# Substitutions in a nanobody directed at a Bacteroidota acyltransferase-domain protein

A tyrosine, set in a helix near a loop rich in acidic residues, is the most distinctive residue of the site considered here. It belongs to the UDP-3-O-[3-hydroxymyristoyl] glucosamine N-acyltransferase non-repeat region domain-containing protein from Bacteroidota. All structures and binding effects described here are computed, and none has been measured.

The target sequence, possibly a single domain, is: MQLAQPISVKQAAEILNCTYKGDGEILINGINEIHKVTTGDLTFVDVPKYYVKALNSAATVILINQETDFPEGKALIISQEPFTDFNKLVNHFRSEEKPAKYSHWNKFRFGGWDKG

The starting binder, a 125-residue nanobody, is: EVQLQASGGGFVQPGGSLRLSCAASGYTLGSYSVGWFRQAPGKEREFVSAIPRGDGSATYYADSVKGRFTISRDNSKNTVYLQMNSLRAEDTATYYCAPVVIANDRVLYDPDGYWGQGTQVTVSS

Residues are numbered sequentially along each chain, without an antibody numbering scheme. The binder's recognition loops are CDR1, CDR2 and CDR3. Each design is made from, and compared with, the best design so far.

## Ser33 to Asn, Ile102 to Thr and Asp110 to Ala

Following Ser33 to Asn in CDR1, with Ile102 to Thr and Asp110 to Ala in CDR3, the nanobody is predicted to bind more weakly. CDR3 gives up a hydrophobic side chain and a negative charge. Neither this design nor the starting one can be placed reliably on the target, so no contact explains the decline.

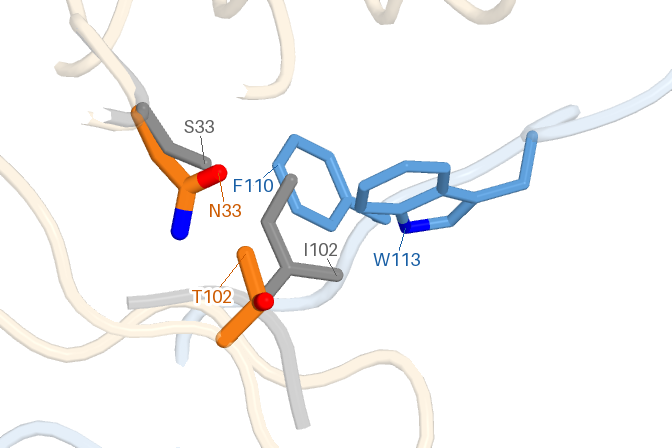
Ile102 to Thr and Ser33 to Asn, with the old binder laid onto the new pose, old side chains in gray, new ones in orange and target Phe110 and Trp113 in blue. Here and below, any dashes link polar atoms that lie close in one sampled model; only those that persist from model to model count as bonds in the text.

## Ser31 to Ala, Val100 to Phe and Asp110 to Tyr

Ser31 to Ala, Val100 to Phe and Asp110 to Tyr are together computed to be affinity-reducing. CDR1 loses a hydroxyl and CDR3 gains two aromatic rings, but the binding geometry remains uncertain.

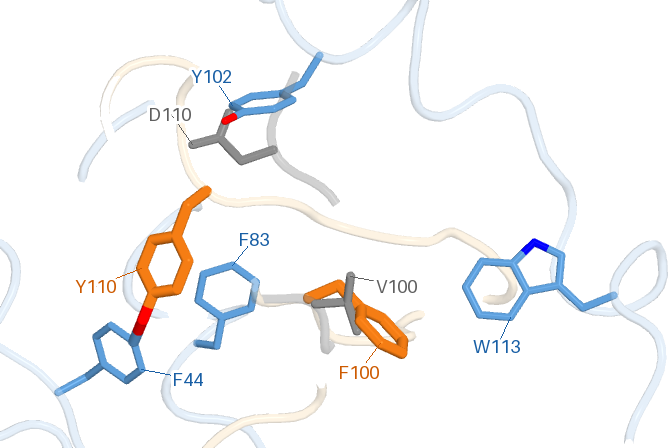
Asp110 to Tyr and Val100 to Phe with target Phe44, Phe83, Tyr102 and Trp113, the old binder laid onto the new pose.

## Gly30 to Ser, Ser31 to Ala and Pro52 to Ser

For Gly30 to Ser, Ser31 to Ala and Pro52 to Ser, the prediction is that binding goes down. Replacing glycine in CDR1 and proline in CDR2 could alter the flexibility of both loops, though no dependable complex is available to show it.

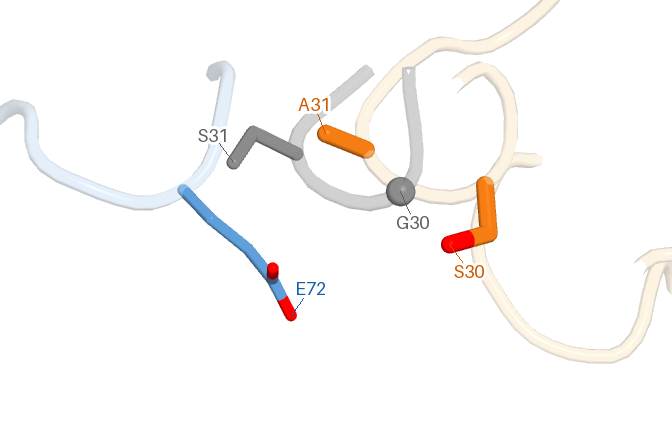
Ser31 to Ala and Gly30 to Ser with target Glu72.

## Ser31 to Asp, Arg53 to Pro and Gly113 to Asn

With Ser31 to Asp, Arg53 to Pro and Gly113 to Asn, modelled engagement of the target wanes. The substitutions touch all three loops and make the binder more negative. Its placement is still unresolved, leaving the cause open.

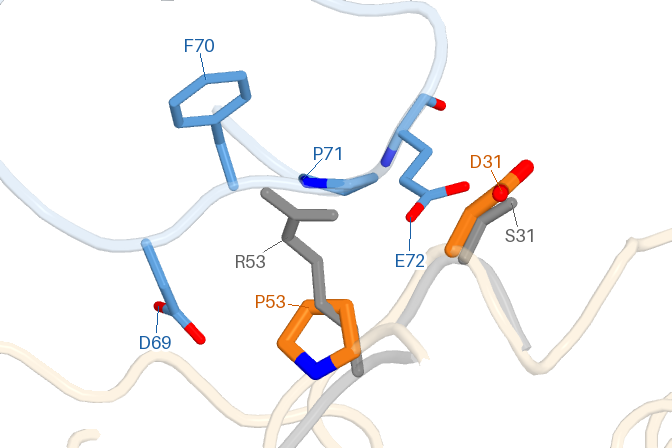
Ser31 to Asp and Arg53 to Pro with target Asp69, Phe70, Pro71 and Glu72.

## Gly30 to Leu, Ser31 to Ile and Asn104 to His

Applied together, Gly30 to Leu, Ser31 to Ile and Asn104 to His are predicted to be detrimental to binding. Hydrophobic bulk in CDR1 and an imidazole ring in CDR3 yield no well-defined interface.

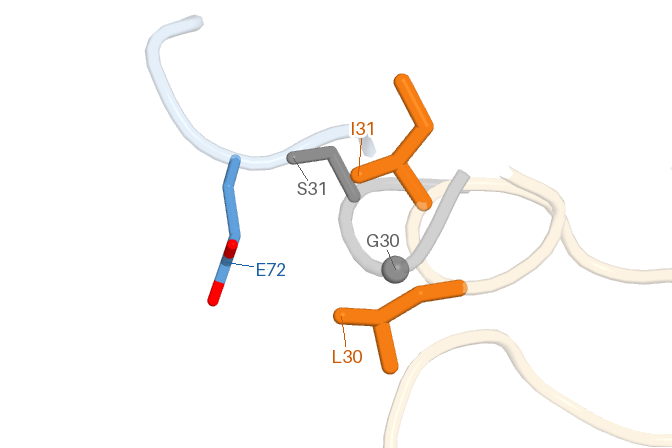
Ser31 to Ile and Gly30 to Leu with target Glu72.

## Ser33 to Asn, Arg53 to Lys and Ala103 to Val

After Ser33 to Asn, Arg53 to Lys and Ala103 to Val, the nanobody is expected to bind less strongly. The substitutions, one in each loop, preserve charge, and the complex is again too uncertain to interpret.

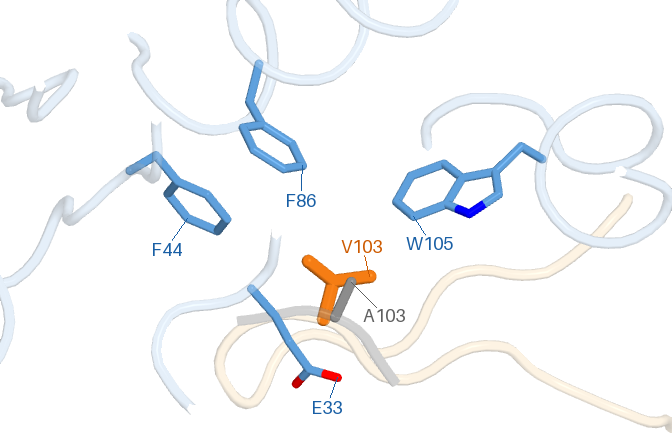
Ala103 to Val with target Glu33, Phe44, Phe86 and Trp105, the old binder laid onto the new pose.

## Pro52 to Ser

Pro52 to Ser alone is computed to reduce affinity. Proline may usefully restrain CDR2, although no trustworthy structure supports that inference. The starting nanobody remains the best design so far.

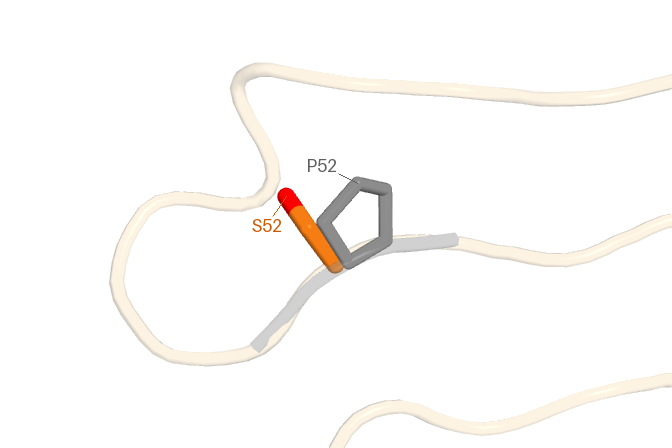
Pro52 to Ser, with no target residue near enough to draw.

## Asn104 to Lys

For Asn104 to Lys in CDR3, predicted binding is sharply up. The nanobody now takes a defined position on the target, yet Lys104 only grazes target Glu67. A positive charge may suit this acidic loop, but so slight a contact does not explain the size of the gain. Lys104 is carried forward.

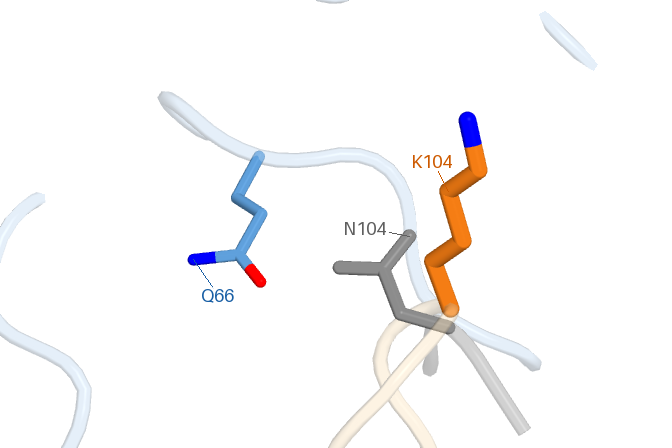
Asn104 to Lys with target Gln66.

## Ser33 to Val, Arg53 to Leu and Val101 to Asp

With Ser33 to Val, Arg53 to Leu and Val101 to Asp, modelled engagement falls steeply. Beforehand, binder Ser33 hydrogen-bonds to target Asp69. Binder Arg53 forms a salt bridge with that aspartate, hydrogen-bonds to the backbone of target Phe70, and lies against Phe70 and Pro71. Binder Val101 nestles among target Tyr51, Val52, Leu55 and Thr68.

Afterwards, the binder has no reliable placement. Removing polar partners of Asp69 and putting a charge against a largely hydrophobic patch are both plausible causes, which this design cannot separate.

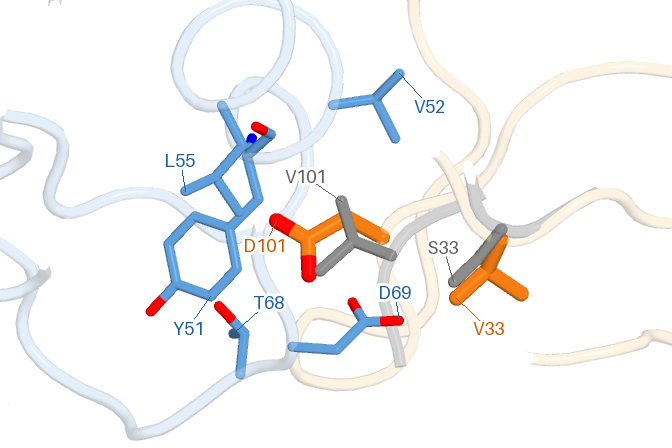
Val101 to Asp and Ser33 to Val, laid onto the earlier design's pose, with target Tyr51, Val52, Leu55, Thr68 and Asp69.

## Ala103 to Val

Applied alone, Ala103 to Val is predicted to be strongly detrimental to binding. The alanine merely brushes target Gln66, Glu67 and Thr68, whereas valine packs against Tyr51, Gln66 and Thr68. However, binder Val101 loses its own contact with Tyr51. In this setting, the larger side chain may gain its packing at a neighbour's expense.

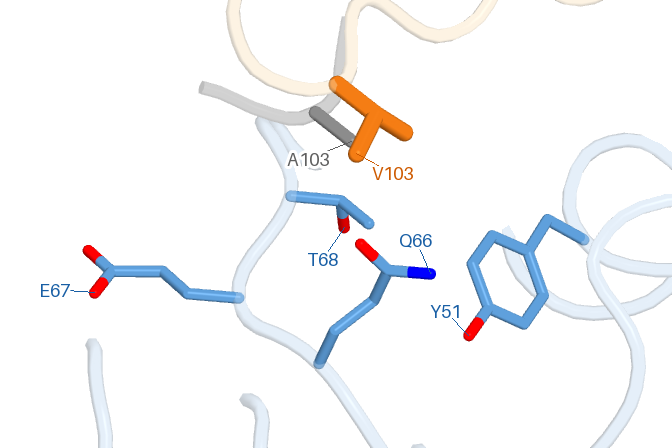
Ala103 to Val with target Tyr51, Gln66, Glu67 and Thr68.

## Ser31 to Val, Pro52 to Ser and Ala103 to Leu

Following Ser31 to Val, Pro52 to Ser and Ala103 to Leu, predicted binding is weaker. Binder position 31 trades a faint contact with target Pro71 for packing against Glu72, while position 52 has no lasting contact in either form. Leu103 rests on target Gln66 and Thr68, and binder Val101 again parts from Tyr51, which may contribute to the loss.

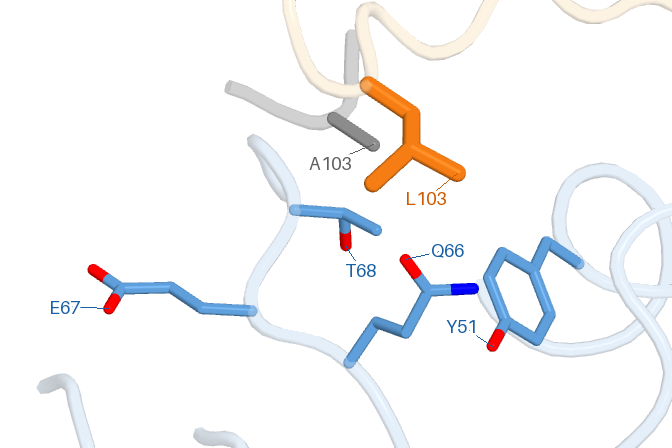
Ala103 to Leu with target Tyr51, Gln66, Glu67 and Thr68.

## Ala103 to Val, Asp105 to Gly and Leu108 to Val

Ala103 to Val, Asp105 to Gly and Leu108 to Val, all in CDR3, are computed to be affinity-enhancing. Val103 again meets target Tyr51, Gln66 and Thr68, but binder Val101 now keeps its hold on the tyrosine. Where Leu108 leans on Tyr51, the shorter Val108 sits against target Pro48. Position 105 makes no consistent contact before or after.

Shortening residue 108 may leave room for both Val101 and Val103 at the tyrosine, although Gly105 could also help by loosening the loop or removing a negative charge. All three substitutions are carried forward.

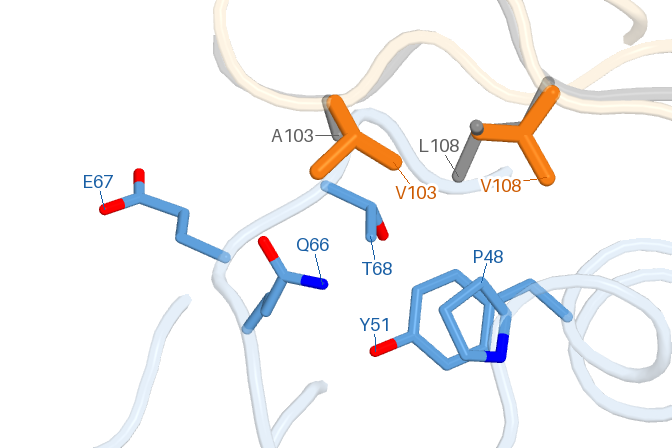
Ala103 to Val and Leu108 to Val with target Pro48, Tyr51, Gln66, Glu67 and Thr68.

## Val103 to Ala, Lys104 to Asn and Val108 to Leu

For Val103 to Ala, Lys104 to Asn and Val108 to Leu, predicted binding is far down. Ala103 packs only against target Thr68, Asn104 hydrogen-bonds to Gln66, and Leu108 returns from Pro48 to Tyr51. Binder Asp110 gains contact with target Val52 and a salt bridge with target Lys53.

Against these gains, binder Arg53 stops packing against target Phe70, Val101 loses Tyr51, and binder Asp112 loses its salt bridge with target Lys49. The decline is consistent with the earlier benefit of Lys104, though the three reversions cannot be disentangled.

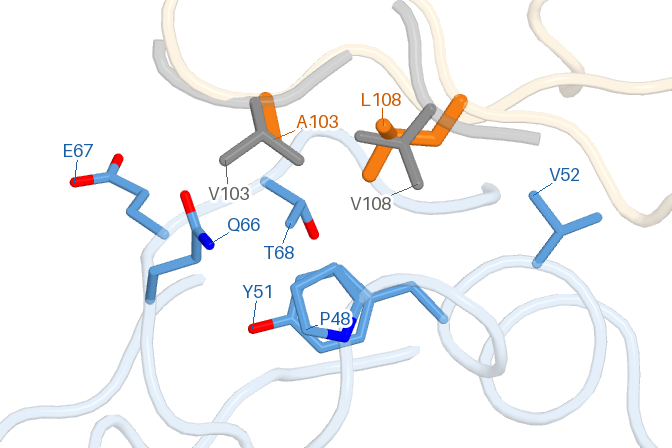
Val103 to Ala and Val108 to Leu with target Pro48, Tyr51, Val52, Gln66, Glu67 and Thr68.

## Ser31 to Ile, Asp55 to Arg and Pro111 to Glu

With Ser31 to Ile, Asp55 to Arg and Pro111 to Glu, modelled engagement intensifies. Ile31, like the serine, only skims target Pro71, and binder positions 55 in CDR2 and 111 in CDR3 have no stable target partner in either design. The contacts therefore leave the improvement unexplained. All three substitutions are retained.

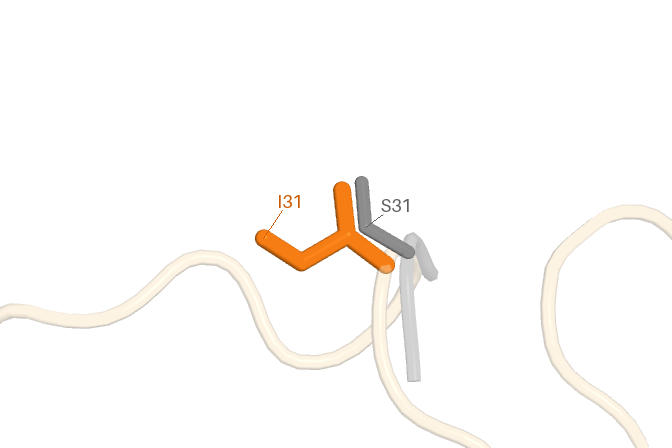
Ser31 to Ile, with no target residue near enough to draw.

## Ile31 to Val, Arg53 to Lys and Val108 to Ile

Applied together, Ile31 to Val, Arg53 to Lys and Val108 to Ile are predicted to be highly detrimental to binding. Val31 lies against target Glu72, Ile108 stays on Pro48, and binder Asp110 picks up target Val52. Lys53 keeps only target Phe70, giving up the arginine's salt bridge to Asp69 and its packing against Asp69 and Pro71. That loss is the likeliest cause, suggesting that arginine's broad guanidinium group offers more than charge, although the substitution is not tested alone.

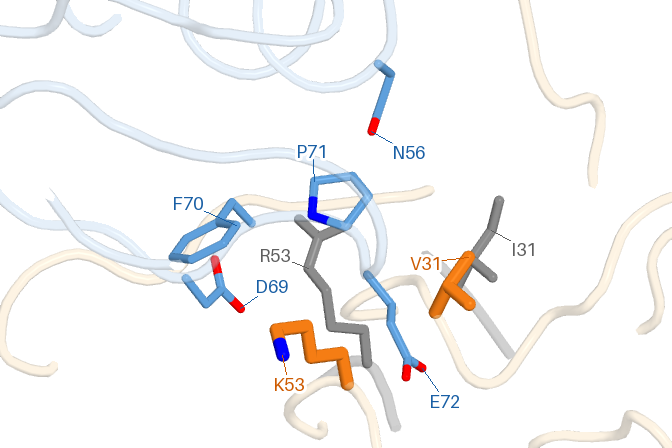
Arg53 to Lys and Ile31 to Val with target Asn56, Asp69, Phe70, Pro71 and Glu72.

## The resulting design and what the target favors

The best design overall carries Ile31, Arg55, Val103, Lys104, Gly105, Val108 and Glu111. It has a confidently modelled interface and is predicted to bind far better than the starting nanobody.

Its sequence is: EVQLQASGGGFVQPGGSLRLSCAASGYTLGIYSVGWFRQAPGKEREFVSAIPRGRGSATYYADSVKGRFTISRDNSKNTVYLQMNSLRAEDTATYYCAPVVIVKGRVVYDEDGYWGQGTQVTVSS

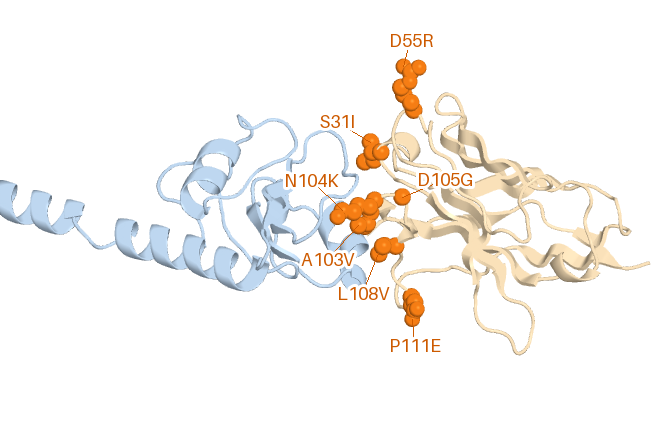
The whole final complex, with the target in pale blue, the binder in pale orange and side chains that differ from the start as orange spheres.

On the helical side of the site, the predictions favor compact hydrophobic side chains from CDR3. Binder Val101 covers target Tyr51, Val52, Leu55 and Thr68, with Val103 on Tyr51, Gln66 and Thr68, Val108 on Pro48, and Pro99 on Val52. Nearby, binder Asp112 pairs with target Lys49, and binder Tyr32 rests on target Asn56.

At the acidic loop, they favor polar partners for target Asp69: a hydroxyl at binder position 33, arginine at 53 and the backbone of Ile102. Lysine at 104 is strongly favored despite its slight contact.

The predictions argue against enlarging residue 103 while Leu108 and Asp105 remain. On the less direct evidence of combined substitutions, they also discourage a charge at 101 and the replacement of Ser33 or Arg53, even with similar residues.